Side-chain changes in a minibinder against a putative pre-16S rRNA nuclease

A tryptophan sits at the end of a helix in this putative pre-16S rRNA nuclease from Gammaproteobacteria, flanked by a glutamate and an arginine. Together with two strands and their connecting loop, it formed the site for a 71-residue minibinder. The structures and binding outcomes here were all computed, with no measurements behind them.

Target sequence: MPEAELALGFDYGKRRVGIAIGNAIAGTAKPLVTHAHIDGQPDWPRLDTLVAEWRPDIFVVGLPLNVDGATQKMTNRARNFADELWGRYRKRAHLVDERYSTIEARERLAAARASGSRGKRLAKGDSDAMAAQVILESWLQGTIHD

Starting binder sequence: SEEEADAGARALGLYIYFYLVLKDSKDPKKEKKLKKVIKEVKKYAKYYDKLLKQLGEDDLEIFKKAWDEIQ

Folding the sequences together gives this model.
């Protein structure tokens, strides 16, 4: 059923996480918000509120690949975040390659904004949420494997 | 309940947003996806007045136009 495939997407970074909401039926996502980390950890109380609000069926977490040893540390942090999402909310968390999703989903985002479909203006914090949108859309459109 | 109405308005807003993105897309499955999205919009249609109260100025006219197109 369409409502059973609501997903939250995440661009997990060193200091913050960008978040988007999307639907497999539409194959598209909407940027939601960026959360700053607290003491290097996700802001779990804010995430609890967001998850209760949207009741997603699954999570999608971007996985940085093809980068040096510093990126390997972020790869592990992203995997740990996905594990924590599963443990905390009992919903499956999928991992996606950020490089591939950036190209395709950015073109679609630009087209949507040219149509005036949202009217929302971007701030600096919104770029992380837009990256999460790109990540989630790539997964929803079947271009990235777990 | 107020919780149900808030959730319904959020769902309605999300599906109208997806309609707006899909209607101008070049997705080869566009028409099939639009039918499903429109069905969801109509499922939550009773929350439209509440959704309007939650929308920012930039979104209000765009969402009203989409609503009229779907009806």
């Amino acid at each position: 059923m369409p409502e059973a495939e609501l997903a939250l997407g995440f661009d997990y970074g060193k200091r913050r996480v960008g978040i988007a909401i999307g639907n497999a039926i539409a194959g598209t996502a909407k940027p939601l918000v960026t959360h700053a980390h607290i003491d290097g950890q996700p802001d779990w109380p804010r995430l609890d509120t967001l998850v209760a609000e949207w009741r997603p069926d699954i999570f999608v977490v971007g996985l940085p690949l093809n980068v040096d040893g510093a990126t390997q540390k972020m790869t592990n942090r992203a995997r740990n975040f996905a594990d924590e999402l599963w443990g905390r909310y009992r919903k499956r968390a999928h991992l996606v390659d950020e490089r591939y999703s950036t190209i395709e989903a950015r073109e679609r985002l630009a087209a949507a904004r040219a149509s005036g479909s949202r009217g929302k203006r971007l701030a600096k914090g919104d770029s992380d949420a837009m990256a999460a949108q790109v990540i989630l859309e790539s997964w929803l459109q079947g271009t990235i494997h777990d | 309940s107020e919780e149900e109405a808030d959730a319904g308005a959020r769902a309605l807003g999300l599906y109208i947003y997806f309609y707006l993105v899909l209607k101008d897309s070049k997705d080869p499955k566009k028409e099939k996806k639009l039918k499903k999205v429109i069905k969801e919009v109509k499922k939550y249609a009773k929350y439209y007045d509440k959704l309007l109260k939650q929308l920012g100025e930039d979104d209000l006219e765009i969402f009203k136009k989409a609503w009229d197109e779907i009806q």

Along the binder's first helix, Arg10, Leu14, Tyr15, Tyr17, Phe18 and Leu22 met the target, as did Lys36 and Val37 from the second. Each variant made one change to the best design so far, called the reference, and was compared with it.

With asparagine in place of Asp58, the binder's predicted hold on the target was weaker. This fourth-helix aspartate had no lasting target contact, and the variant could not be placed reliably, so the contacts left the cost of removing its charge unexplained.

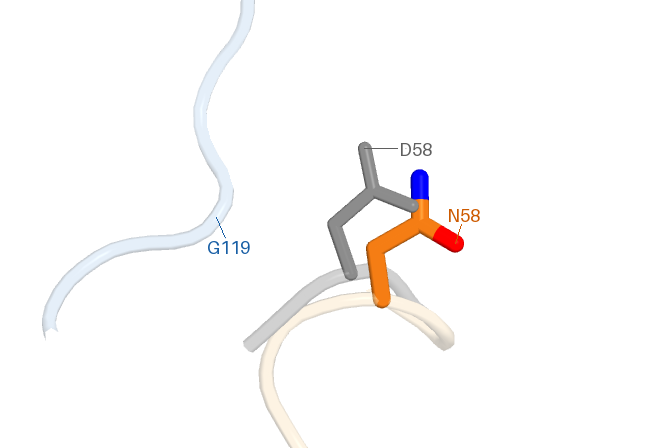
Asparagine (orange) in place of binder Asp58 (gray), overlaid on the reference pose, with target Gly119 in blue. Each close-up shows one of several predicted models, with close polar atoms joined by dashes; only those that persist from model to model count as bonds in the text.

Given tryptophan in place of Arg10, the variant was expected to fall short of the reference. The arginine had rested against target Glu53 and Trp54 and hydrogen-bonded to the Glu53 backbone. No dependable pose emerged with tryptophan, whose rigid, neutral rings may have been a poor substitute for a flexible, charged chain.

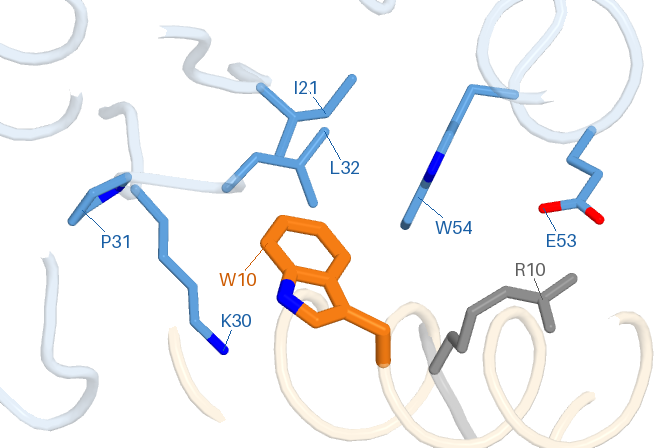
Tryptophan in place of binder Arg10, with target Ile21, Lys30, Glu53 and Trp54.

Arginine in place of Phe18 was a probable impairment to modelled binding. The phenyl ring had covered target Gly22, Asn23, Ala26, Thr28 and Ala29. The variant's placement was uncertain, but these small, uncharged residues would presumably offer little compensation for burying a charge.

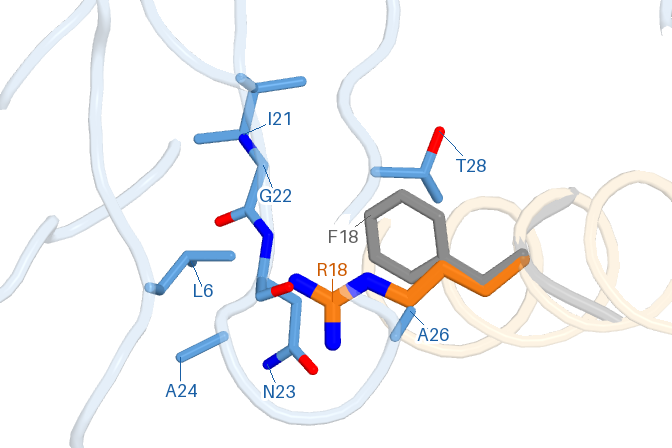
Arginine in place of binder Phe18, overlaid on the reference pose, with target Gly22, Asn23, Ala26 and Thr28.

With glycine in place of Arg10, the target was predicted to be bound worse than by the reference. The model settled on no clear arrangement. Glycine has no side chain to reach target Glu53 and Trp54 and tends to loosen helices, either of which could have mattered.

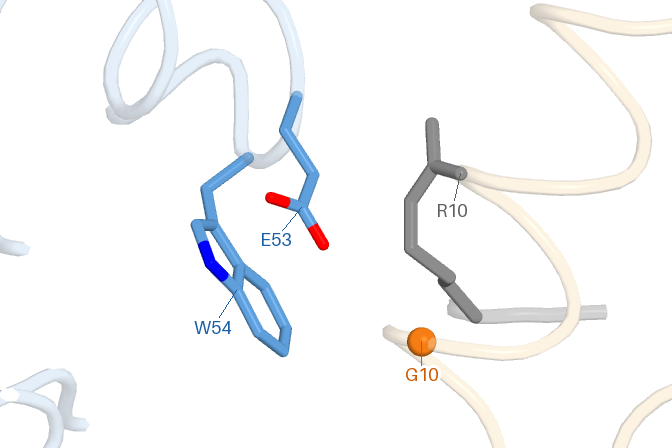
Glycine in place of binder Arg10, with target Glu53 and Trp54.

Between the reference and a variant with tyrosine in place of Ala7, the better predicted binder was the variant. Alanine had made no consistent contact from the first helix, whereas tyrosine lay against target Arg55, and binder Ile62 also picked up target Leu122. Aromatic rings pair well with arginine's flat, charged end, a plausible source of the gain. Tyr7 was carried forward.

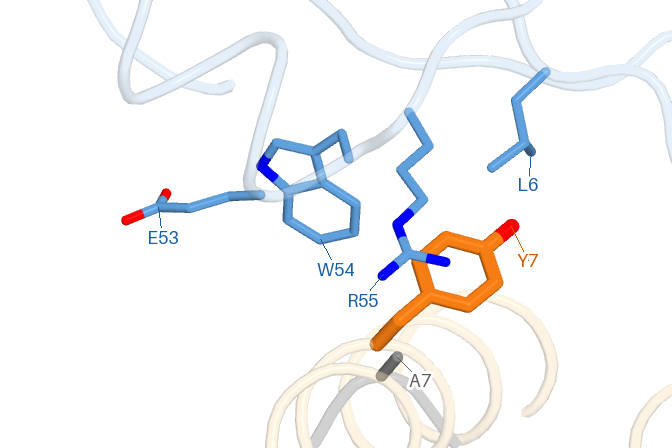
Tyrosine in place of binder Ala7, with target Leu6, Glu53, Trp54 and Arg55.

Binding was computed for tyrosine in place of Phe63, and the change helped. The phenylalanine, in the fourth helix, had no regular target partner, and the tyrosine only grazed target Lys30. Its hydroxyl may have suited the lysine's polar surroundings, though so light a contact explained little. The reference now carried Tyr7 and Tyr63.

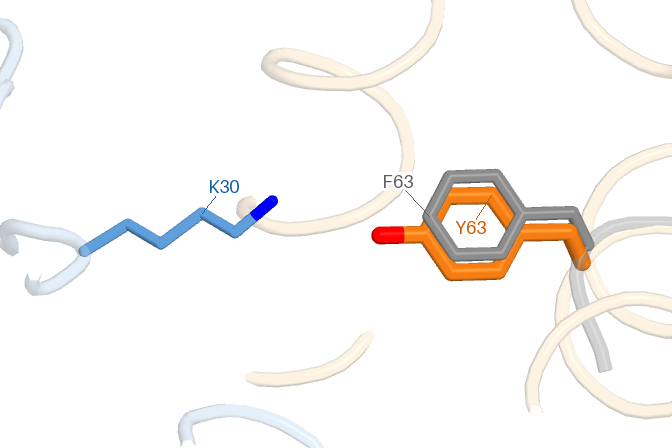
Tyrosine in place of binder Phe63, with target Lys30.

With tryptophan in place of Ile62, the binder's modelled hold was essentially unchanged. In this reference the fourth-helix isoleucine had no persistent contact, while tryptophan reached target Arg118, Arg121 and Leu122. Binder Tyr17 gained a hydrogen bond to the Leu122 backbone and binder Asp24 a salt bridge with Arg118, but binder Lys36 left target Ile25. The broader interface brought no evident advantage, and Ile62 stayed.

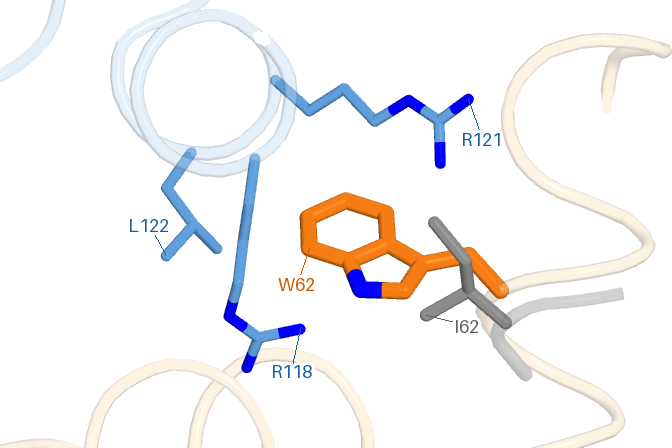
Tryptophan in place of binder Ile62, with target Arg118, Arg121 and Leu122.

Given alanine in place of Leu14, the variant was expected to fall far short of the reference. Leucine had nestled among target Ile21, Lys30 and Trp54, while alanine merely brushed Trp54. A lone methyl group probably left this largely hydrophobic space unfilled.

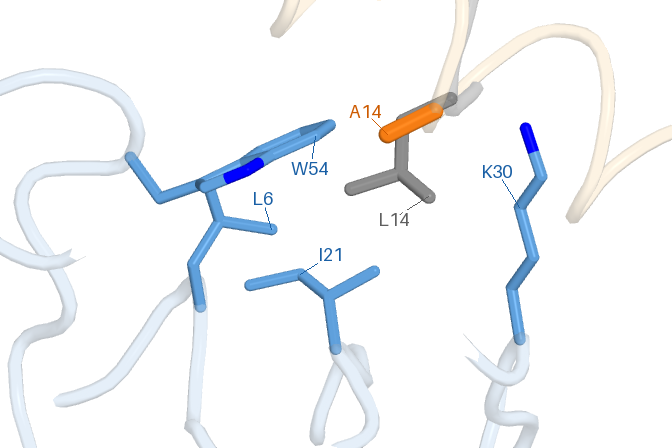
Alanine in place of binder Leu14, with target Leu6, Ile21, Lys30 and Trp54.

Isoleucine in place of Tyr17 was a large predicted impairment. The tyrosine had leaned on target Lys30, and the variant yielded no trustworthy pose. A shorter, branched side chain may have lacked the broad face that a ring offers to lysine's long chain.

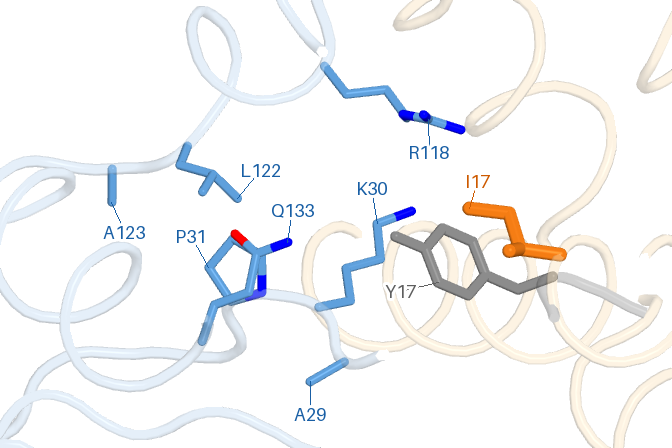
Isoleucine in place of binder Tyr17, with target Lys30, Pro31, Arg118 and Leu122.

With lysine in place of Arg10, the target was expected to be bound less well than by the reference. Both side chains lay against target Glu53 and Trp54 and formed a salt bridge with Glu53. Farther away, binder Val37 lost touch with target Ala26, but nothing at the changed position accounted for the decline.

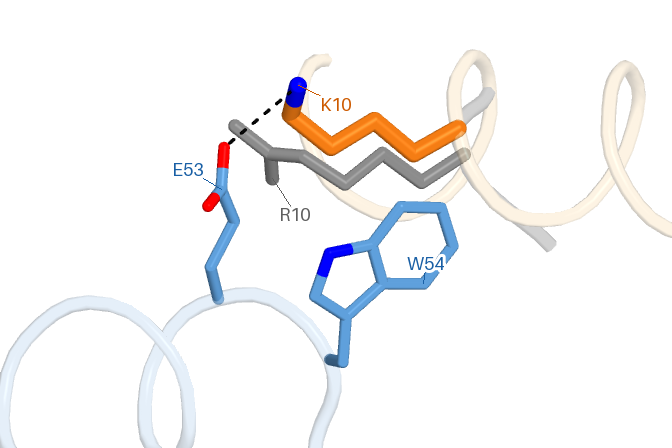
Lysine in place of binder Arg10, with target Glu53 and Trp54.

Between the reference and a variant with aspartate in place of Tyr7, the better predicted binder was the reference, by a wide margin. The tyrosine had spanned target Trp54 and Arg55, and aspartate traded that packing for a salt bridge with Arg55. An exposed ion pair competes with water, and this one was apparently worth much less than the ring.

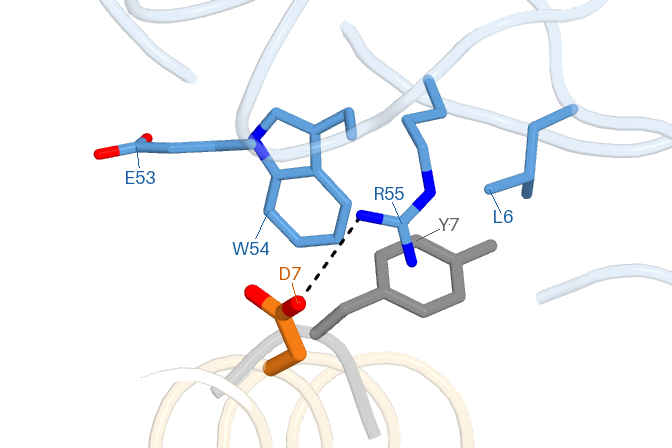
Aspartate in place of binder Tyr7, with target Leu6, Glu53, Trp54 and Arg55.

Binding was modelled for glycine in place of Leu14, and the change hurt badly. Without the side chain that had joined target Ile21, Lys30 and Trp54, the binder could not be positioned with any certainty. As with alanine, lost hydrophobic bulk was the likely cause, perhaps compounded by a looser helix.

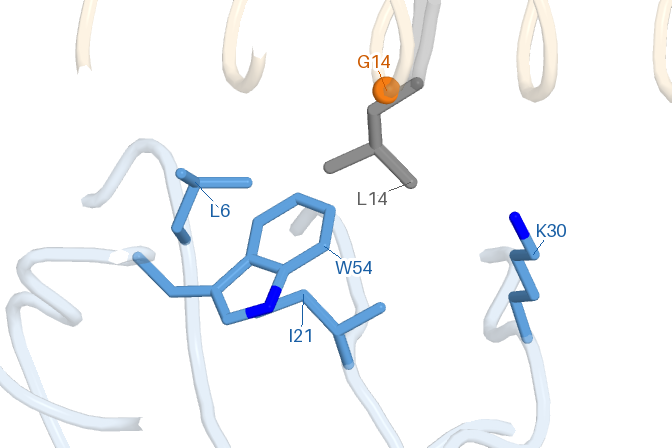
Glycine in place of binder Leu14, with target Leu6, Ile21, Lys30 and Trp54.

With arginine in place of Lys33, the binder's predicted hold was much stronger. From the second helix, lysine had simply rested on target Ala26. Arginine kept that contact, added target Gly27, and hydrogen-bonded to the backbone of target Ala24 and Ile25. Its guanidinium group can donate to neighboring carbonyls at once, which probably suited this loop. Arg33 joined Tyr7 and Tyr63 in the reference.

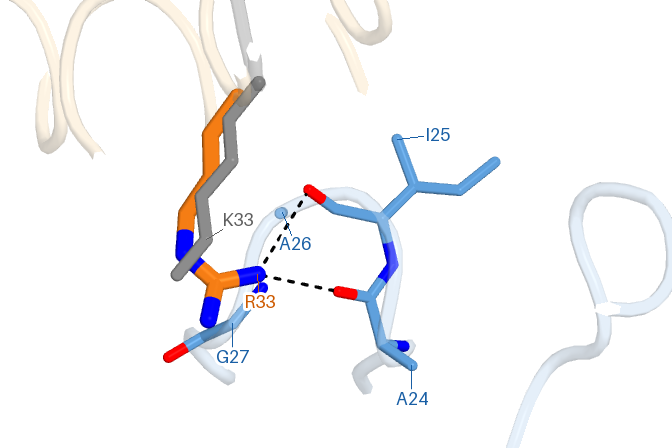
Arginine in place of binder Lys33, with target Ala24, Ile25, Ala26 and Gly27.

Given arginine in place of Glu3, the variant was expected to trail the reference. Both residues, near the start of the first helix, only skimmed target Arg55, and elsewhere binder Leu20 lost its contact with target Leu122. Reversing the charge may have turned attraction to Arg55 into repulsion, which needs no close contact.

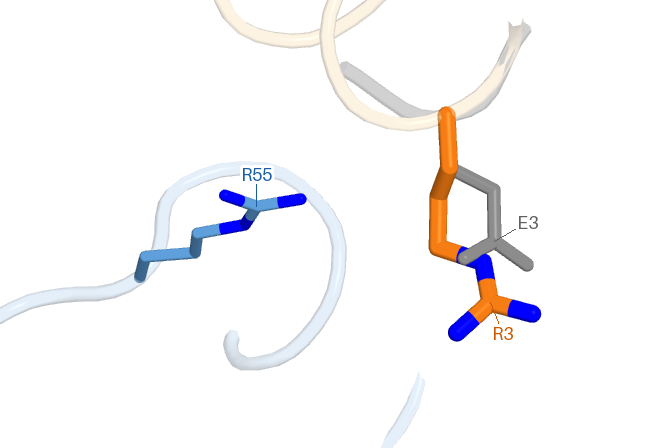
Arginine in place of binder Glu3, with target Arg55.

Isoleucine in place of Tyr17, now tried alongside Arg33, was again a large predicted impairment. Here tyrosine had touched both Lys30 and Leu122 of the target, while isoleucine kept only Lys30. Binder Phe18 gained a contact with target Asn23, which apparently could not make up for the ring's lost reach.

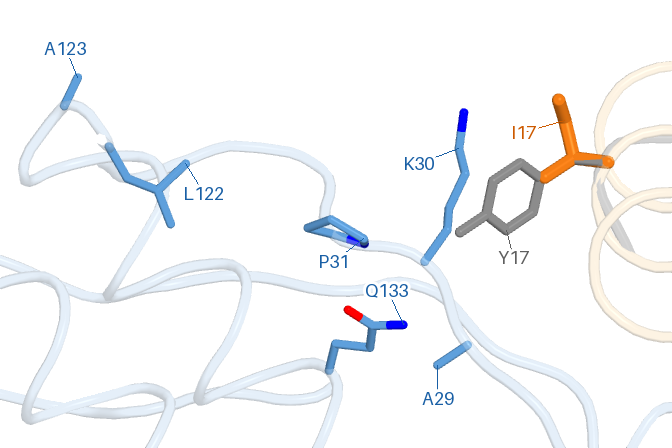
Isoleucine in place of binder Tyr17, with target Lys30, Pro31, Leu122 and Ala123.

With methionine in place of the binder's Leu22, the target was predicted to be bound far worse than by the reference. Either side chain met target Ala26. However, binder Arg33 exchanged its hydrogen bonds to the backbone of target Ala24 and Ile25 for bonding to that of Ala26, and binder Phe18 lost target Gly22. The longer methionine may have disturbed how its neighbors fitted around the loop.

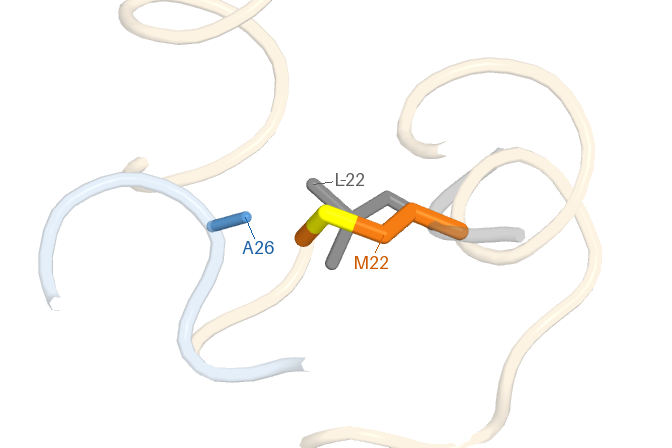
Methionine in place of binder Leu22, with target Ala26.

Between the reference and a variant with arginine in place of Glu69, neither was clearly the better predicted binder. This fourth-helix position had no sustained target contact with either residue, which probably explained why its charge mattered so little. Glu69 was retained.

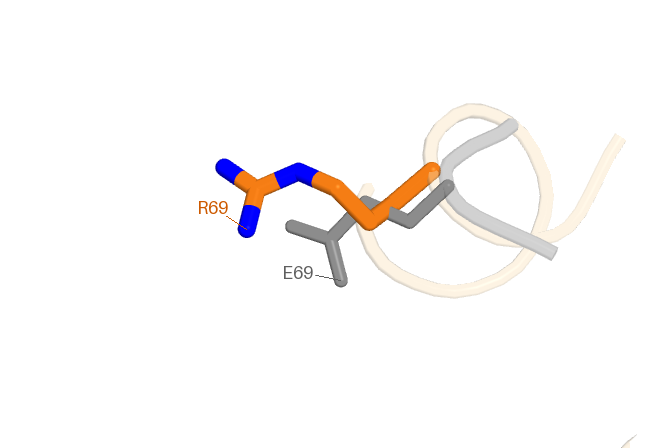
Arginine in place of binder Glu69, with no target residue near enough to show.

Binding was computed for lysine in place of Arg10, this time with Arg33 present, and the change neither helped nor hurt appreciably. Lysine again preserved the packing against target Glu53 and Trp54 and the salt bridge with Glu53. A firmer grip on the target's loop may have made the swap more tolerable than before. The reference kept Arg10.

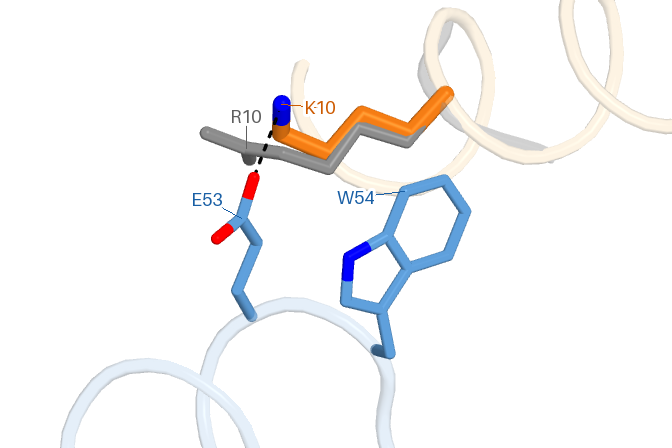
Lysine in place of binder Arg10, beside target Glu53 and Trp54.

The best design overall carried tyrosine in place of Ala7, arginine in place of Lys33 and tyrosine in place of Phe63. It was predicted to bind far better than the start, with a confidently modelled interface.

Final binder sequence: SEEEADYGARALGLYIYFYLVLKDSKDPKKEKRLKKVIKEVKKYAKYYDKLLKQLGEDDLEIYKKAWDEIQ

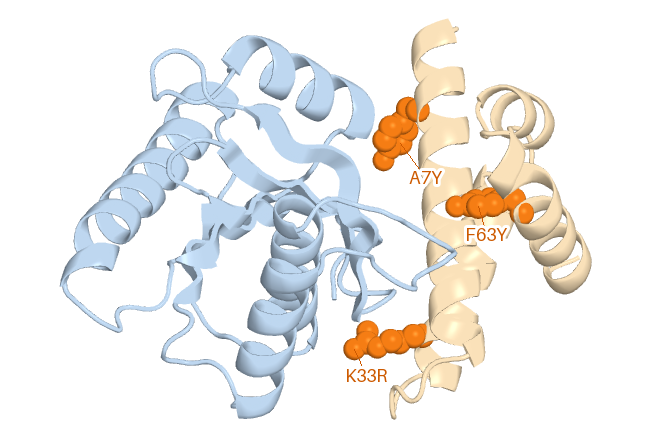
The final complex, with the target pale blue, the binder pale orange and the side chains that differ from the start as orange spheres.

The predictions favored a binder whose first helix presented a row of substantial side chains. These were an aromatic ring at position 7 against target Trp54 and Arg55, leucine at 14 among target Ile21, Lys30 and Trp54, tyrosine at 17 bridging target Lys30 and Leu122, and phenylalanine at 18 over the strands. Position 10 did best with a long, positive side chain beside target Glu53, arginine more dependably than lysine. The target's loop from Ala24 to Ala26 was best served by arginine at binder position 33, bonding to its backbone, with leucine at 22 alongside. At the edge, tyrosine was preferred to phenylalanine at 63.

The predictions argued against shrinking binder position 14, putting glycine or tryptophan at 10, methionine at 22 or asparagine at 58, and bringing positive charge to position 3. They also favored keeping the rings at 7, 17 and 18, even where a replacement offered a salt bridge.